The site on this target, a bacterial carrier domain-containing protein, poses a mixed chemical problem. Its helices present aliphatic and aromatic side chains beside glutamates and neutral polar groups, and the adjoining N-terminal segment is largely polar. A binder has to cover the nonpolar surface without leaving the neighboring polar groups short of partners.

Target sequence: MRETNLDPAIKAIFGQVFEVRPEEITNQTRRGDLERWDSLGHLVLLEALREEFRIEIEPEQALEMETVGDVKRVVTTLLNEKDSR

Starting nanobody (VHH) sequence: QVQLQESGGGLVQAGGSLRLSCAVSGSIGIILTMGWYRQAPGKQREFVASIILRSITDYRDSVKGRFTISRDNAKNTVYLQMNSLKPEDTAVYYCNADVLDPGNAETSYEYWGQGTQVTVSS

Here is the predicted structure of the unmutated complex.
Amino acid sequence: MRETNLDPAIKAIFGQVFEVRPEEITNQTRRGDLERWDSLGHLVLLEALREEFRIEIEPEQALEMETVGDVKRVVTTLLNEKDSR
Amino acid sequence: QVQLQESGGGLVQAGGSLRLSCAVSGSIGIILTMGWYRQAPGKQREFVASIILRSITDYRDSVKGRFTISRDNAKNTVYLQMNSLKPEDTAVYYCNADVLDPGNAETSYEYWGQGTQVTVSS
């Protein structure tokens, strides 16, 4: 997946939620690679994404988020859908 | 087309305060980042403060504790509250925004304001 204009924003959210430096994160970073990205951490991440981007994330979309790249893909899709109404 | 308009600059004595405003108008995509940069005569433009999305802030070390960036999302306006001003804060302050293309969240565009002069006398 190519670096996109959303990368700095998503990495900033990850840094805030998981208490890591944004530069420690790549698109291949996955659940378990960050100590704080466990089941509870994932729920905290979902809430942060919802509030910061003003998007609705369905349970099946949340399950798709295994890597940082997956998070970018899902958020990108949701932002595009938000504008299509 | 997105336009940025700064206001609030001026002349102030050391120890004083100013509040800068930057209003975003035009086509409204999601604003990813807004921020302030400054440039003093003979120096390179330097980062001052930024706000990512709704609430994630960052500051140049030399202004931490004195400057506060905030955002009014309803008005698409960012503010820079500058307290305890020093002569070395004298510069032209530029507003900057990174705005998503409406309907294409993979593309964004960077916009700059024309700048507002801040002068701090001793």

Residues are numbered sequentially along each chain, not by an antibody scheme. All structures and changes in binding described here are predictions, not measurements. The starting design places CDR2 against target Ala9, Ala12, Ile13, Glu52 and Phe53, while CDR1 and CDR3 meet target Asn5 and Leu6, and CDR3 also reaches target Thr76, Leu79 and Asn80. Each step mutates the running best, initially this design, and is compared with it.

In the first step, Ser108Ile in CDR3 is predicted to be strongly deleterious. The serine rests against target Asn5 and hydrogen-bonds to it, whereas the variant cannot be placed reliably on the target. Isoleucine has no side-chain donor or acceptor and probably suits this polar spot poorly.

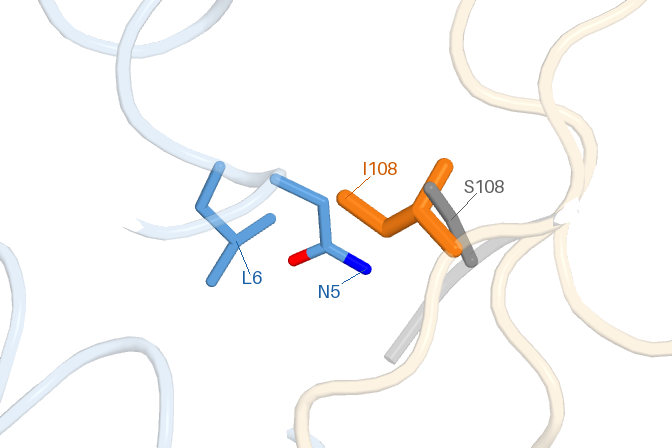
Ser108Ile, overlaid on the earlier pose near target Asn5 and Leu6, with the old side chain gray, the new one orange and target residues blue. Dashes in these pictures mark polar contacts in a single prediction; some don't hold up in repeat predictions, and the text doesn't count them.

Leu53Ile + Thr107Gln is strongly disfavored by the calculation. Binder Leu53, in CDR2, lies against target Ala9, Ile13, Glu52 and Phe53, while Thr107, in CDR3, only grazes target Asn5. The double mutant has no dependable binding mode, and this step alone cannot apportion the loss.

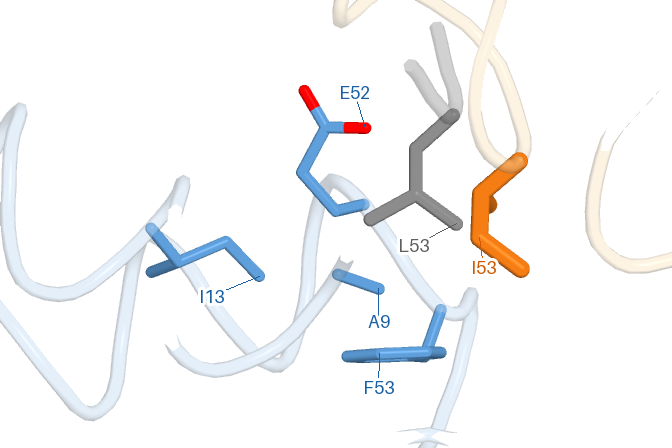
Leu53Ile beside target Ala9, Ile13, Glu52 and Phe53.

Leu53Val is expected to hurt. Valine keeps the nonpolar character but is shorter and branches at the β-carbon, so it may not reach across the patch that leucine covers. Its own contacts are unresolved.

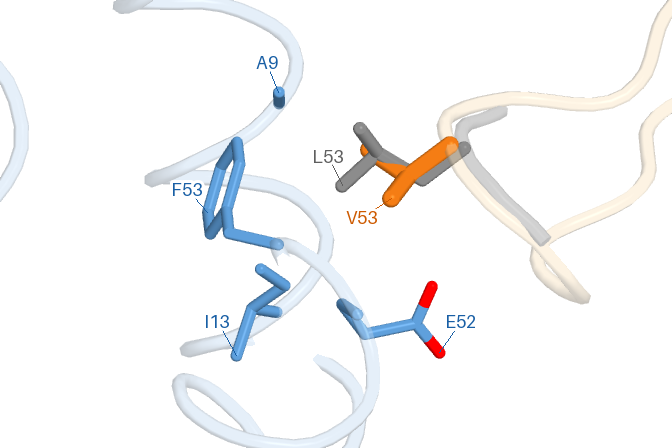
Leu53Val with target Ala9, Ile13, Glu52 and Phe53.

Glu106Gly, in CDR3, is predicted to destabilize the complex. The glutamate makes only marginal contact with target Asn5 and Thr76, so lost contacts hardly account for the result. Glycine may loosen the loop, which would fit the variant's uncertain placement.

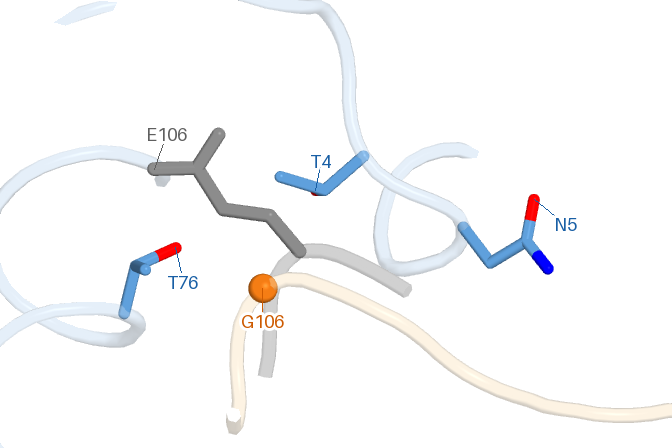
Glu106Gly near target Thr4, Asn5 and Thr76.

The calculation disfavors Ser55Arg in CDR2. The serine hydrogen-bonds to target Glu52, and although arginine could in principle pair with that carboxylate, no well-defined complex emerges. The position may lack room for so long a side chain.

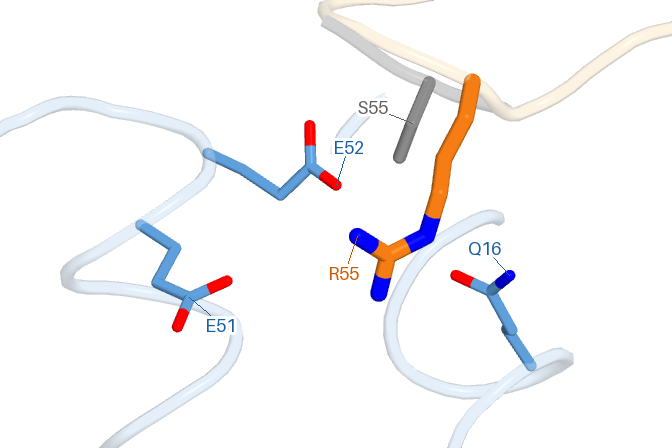
Ser55Arg near target Gln16, Glu51 and Glu52.

On its own, Leu53Ile is predicted to be strongly deleterious. It leaves the docking uncertain without any change at binder position 107, so it is sufficient for a loss like that of the double mutant. Isoleucine matches leucine in size but shares valine's β-branch, which suggests that the patch around target Ile13 and Phe53 selects for shape as well as hydrophobicity.

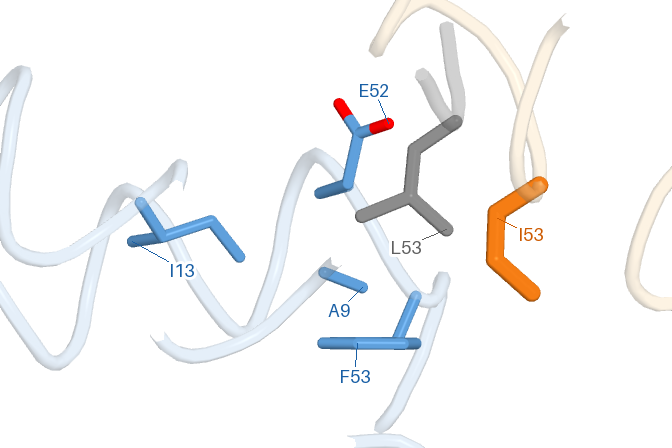
Leu53Ile against target Ala9, Ile13, Glu52 and Phe53.

Ser108Arg is expected to hurt severely. Arginine can donate hydrogen bonds, yet the model finds no trustworthy arrangement to replace the serine's contact with target Asn5. Polarity alone appears insufficient, and the positive charge or bulky guanidinium group may be the obstacle.

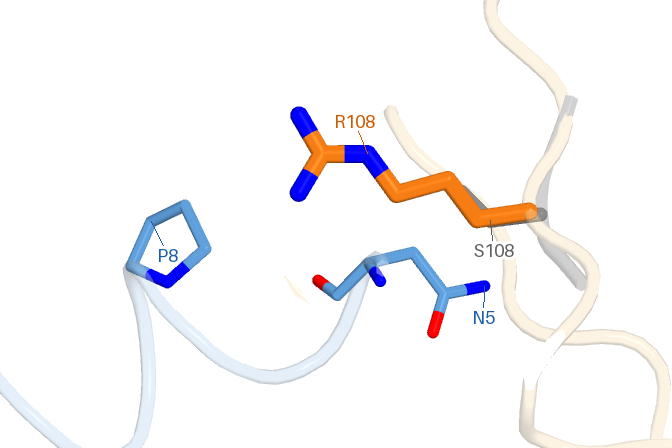
Ser108Arg, overlaid on the earlier pose, with target Asn5 and Pro8.

Asn104Ser, in CDR3, is predicted to be deleterious. The asparagine only brushes target Asn80, and the variant's position on the target is poorly defined. The contacts do not explain this outcome.

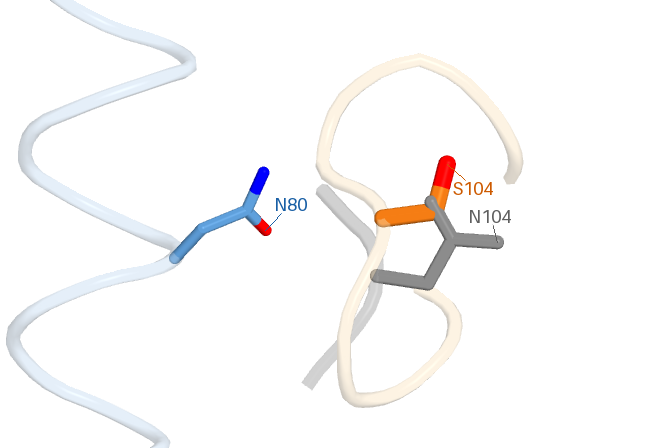
Asn104Ser beside target Asn80.

Ala105Pro is predicted to destabilize the complex substantially. This CDR3 alanine sits against target Thr76 and Leu79, and its backbone hydrogen-bonds to target Asn80. Proline removes the backbone NH and restricts the chain's geometry, either of which could explain why no convincing pose remains.

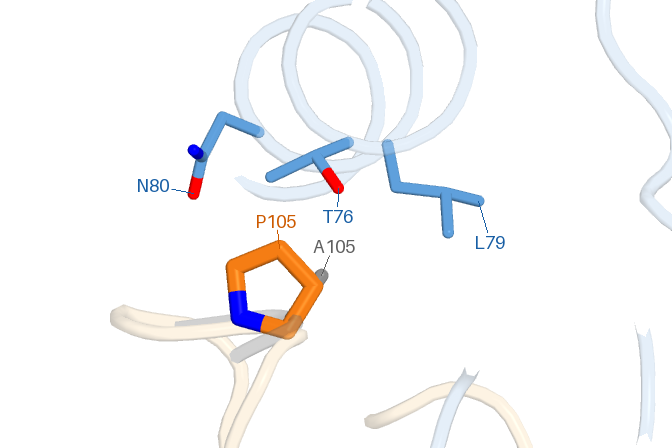
Ala105Pro with target Thr76, Leu79 and Asn80.

Thr107Asp is predicted to be neutral. The threonine's faint contact with target Asn5 gives way to no persistent contact, and binder Leu100 loses its packing on target Leu6. A residue so loosely engaged can apparently take a charge at little cost. The starting design remains the running best.

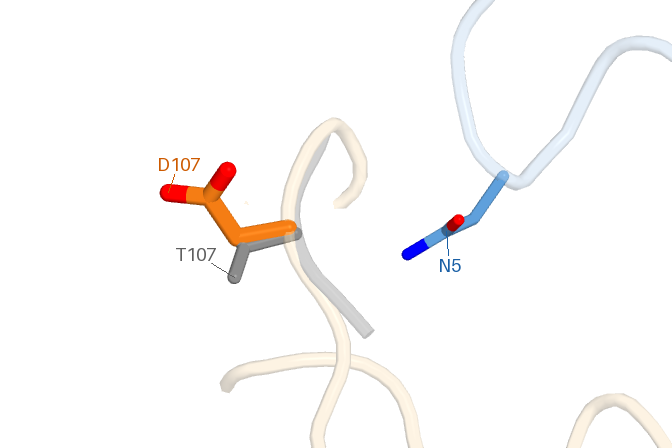
Thr107Asp near target Asn5.

Ser108Gln is predicted to be beneficial and becomes the running best. Where serine engages only target Asn5, glutamine packs against target Arg2 and Thr4 and hydrogen-bonds to the backbone of Asn5. Its own backbone pairs with that of target Arg2 and also bonds to Thr4. Binder Leu100 shifts from target Leu6 to Thr4, Ala105 gains a backbone hydrogen bond to target Thr4, and Ile56 picks up target Gln16. A neutral amide, unlike isoleucine or arginine, seems to let CDR3 settle along the target's N-terminal segment.

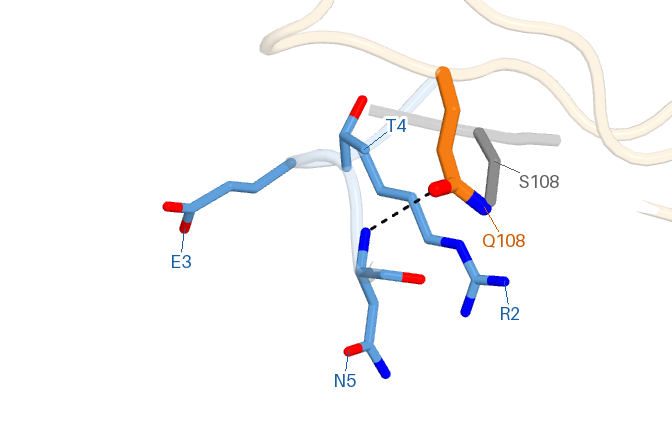
Ser108Gln with target Arg2, Glu3, Thr4 and Asn5.

Arg54Phe, in CDR2, is strongly disfavored. The binder's arginine packs against target Glu52 and Arg54 and bonds to Glu52 through its backbone. Phenylalanine would remove the close approach of two positive charges, but the variant is not docked with any certainty. Arginine's flexibility and its charge near the target's glutamates may outweigh that repulsion.

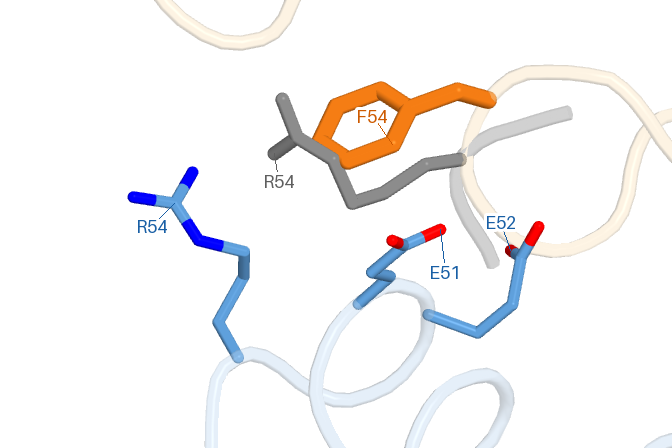
Arg54Phe, overlaid on the earlier pose, with target Glu51, Glu52 and Arg54.

Thr107Asp, now alongside Gln108, is predicted to be strongly deleterious. In this running best the threonine packs on target Met1 and its backbone hydrogen-bonds to target Thr4, while the aspartate variant has no reliable pose. A carboxylate is probably costly against methionine, which would explain why a mutation that was neutral at a loosely engaged position is now penalized.

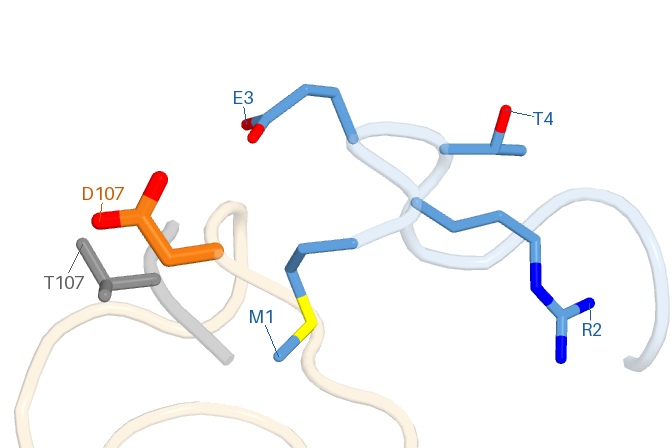
Thr107Asp with target Met1, Arg2, Glu3 and Thr4.

Asp98Ile, in CDR3, is expected to hurt considerably. The aspartate forms a salt bridge with target Arg2, which isoleucine cannot replace, and the predicted complex becomes ill-defined. The ion pair plausibly helps hold the target's N-terminal segment in this design.

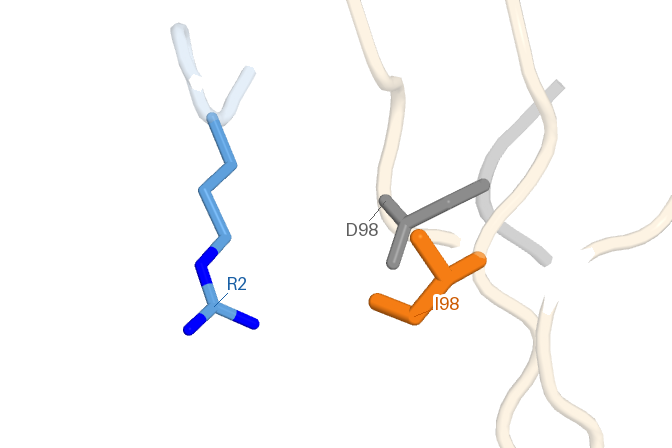
Asp98Ile beside target Arg2.

The calculation favors Ile56Leu in CDR2, and it is carried forward. Leucine keeps the contacts with target Ala12, Ile13 and Glu52 but gives up Gln16, while binder Ile52 gains target Pro8. Moving the branch away from the backbone may seat the loop better on this helical surface.

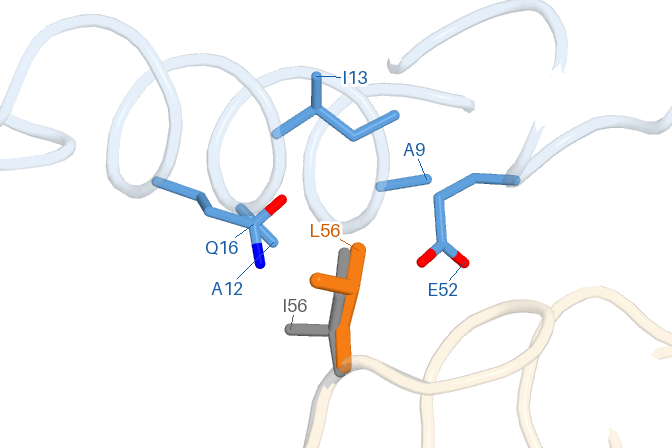
Ile56Leu with target Ala9, Ala12, Ile13, Gln16 and Glu52.

Glu106Tyr + Thr107Val is predicted to stabilize the complex, and both mutations enter the running best. Tyrosine retains the glutamate's backbone hydrogen bonds to target Thr4 and its packing on Thr76, adding contact with target Asn80 and a hydrogen bond to Thr77. Valine, like threonine, lies against target Met1 and bonds to Thr4 through its backbone. Binder Leu100 gains target Leu79, while Gln108 loses its backbone bond to target Thr4. A hydroxyl-bearing ring should suit the polar helix face, and a nonpolar side chain the methionine, but their contributions cannot be separated.

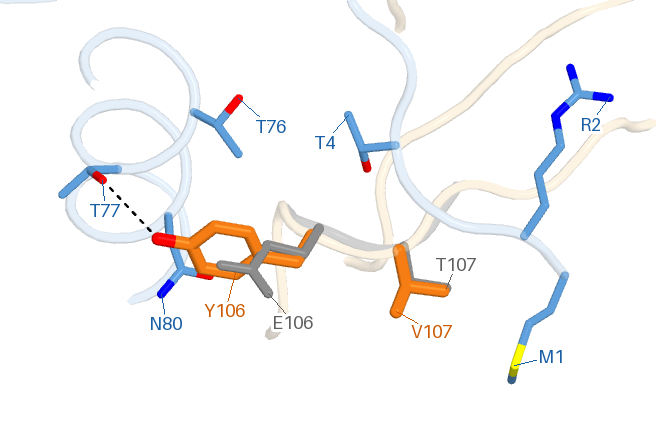
Glu106Tyr + Thr107Val with target Met1, Arg2, Thr4, Thr76, Thr77 and Asn80.

Ser55Thr is predicted to be neutral. Threonine preserves the serine's side-chain and backbone hydrogen bonds to target Glu52 and adds packing against it, without evident benefit. A small hydroxyl residue appears sufficient, and the running best keeps serine.

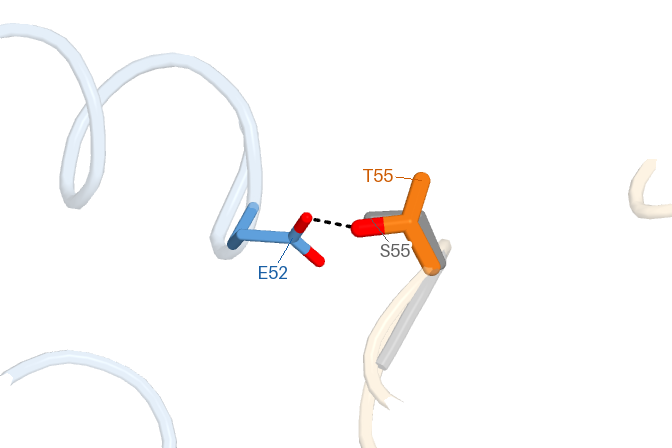
Ser55Thr beside target Glu52.

Met34Ile, in CDR1, is expected to help and is retained. Neither side chain makes lasting contact with the target, although binder Ile52 gains target Ala12 and Leu100 loses target Leu79. The effect is presumably indirect, perhaps through packing within the nanobody, and the contacts do not establish its cause.

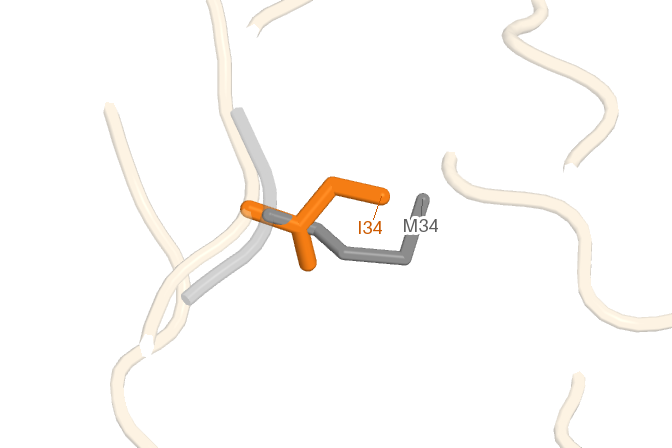
Met34Ile, with no target residue close enough to be drawn.

The best design overall carries Met34Ile + Ile56Leu + Glu106Tyr + Thr107Val + Ser108Gln. The calculation favors it strongly over the starting design and models its interface with confidence.

Final sequence: QVQLQESGGGLVQAGGSLRLSCAVSGSIGIILTIGWYRQAPGKQREFVASIILRSLTDYRDSVKGRFTISRDNAKNTVYLQMNSLKPEDTAVYYCNADVLDPGNAYVQYEYWGQGTQVTVSS

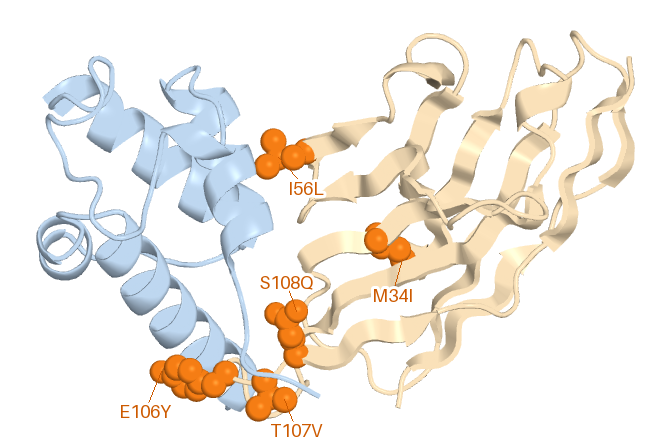
The final complex, with the target pale blue, the binder pale orange and the side chains that differ from the start as orange spheres.

For this target, the predictions favor a binder that combines closely fitted helix packing with hydrogen bonds along the N-terminal segment. In CDR2, they favor leucine at positions 53 and 56, covering target Ala9, Ala12, Ile13 and Phe53, with arginine at 54 and a small hydroxyl residue at 55 beside target Glu52. In CDR3, they favor alanine at 105 against target Leu79 and Asn80, and a neutral amide at 108 along target Arg2 to Asn5. Tyrosine at 106, reaching target Thr76, Thr77 and Asn80, and valine at 107, on target Met1, are supported as a pair. Asp98 and Asn104 are best retained, and isoleucine is preferred to methionine at 34, away from the interface.

The calculation disfavors β-branched residues at binder position 53, phenylalanine at 54, arginine at 55, isoleucine at 98, serine at 104, proline at 105, glycine at 106, and isoleucine or arginine at 108. It also disfavors a negative charge at 107 once CDR3 lies against the target's N-terminus.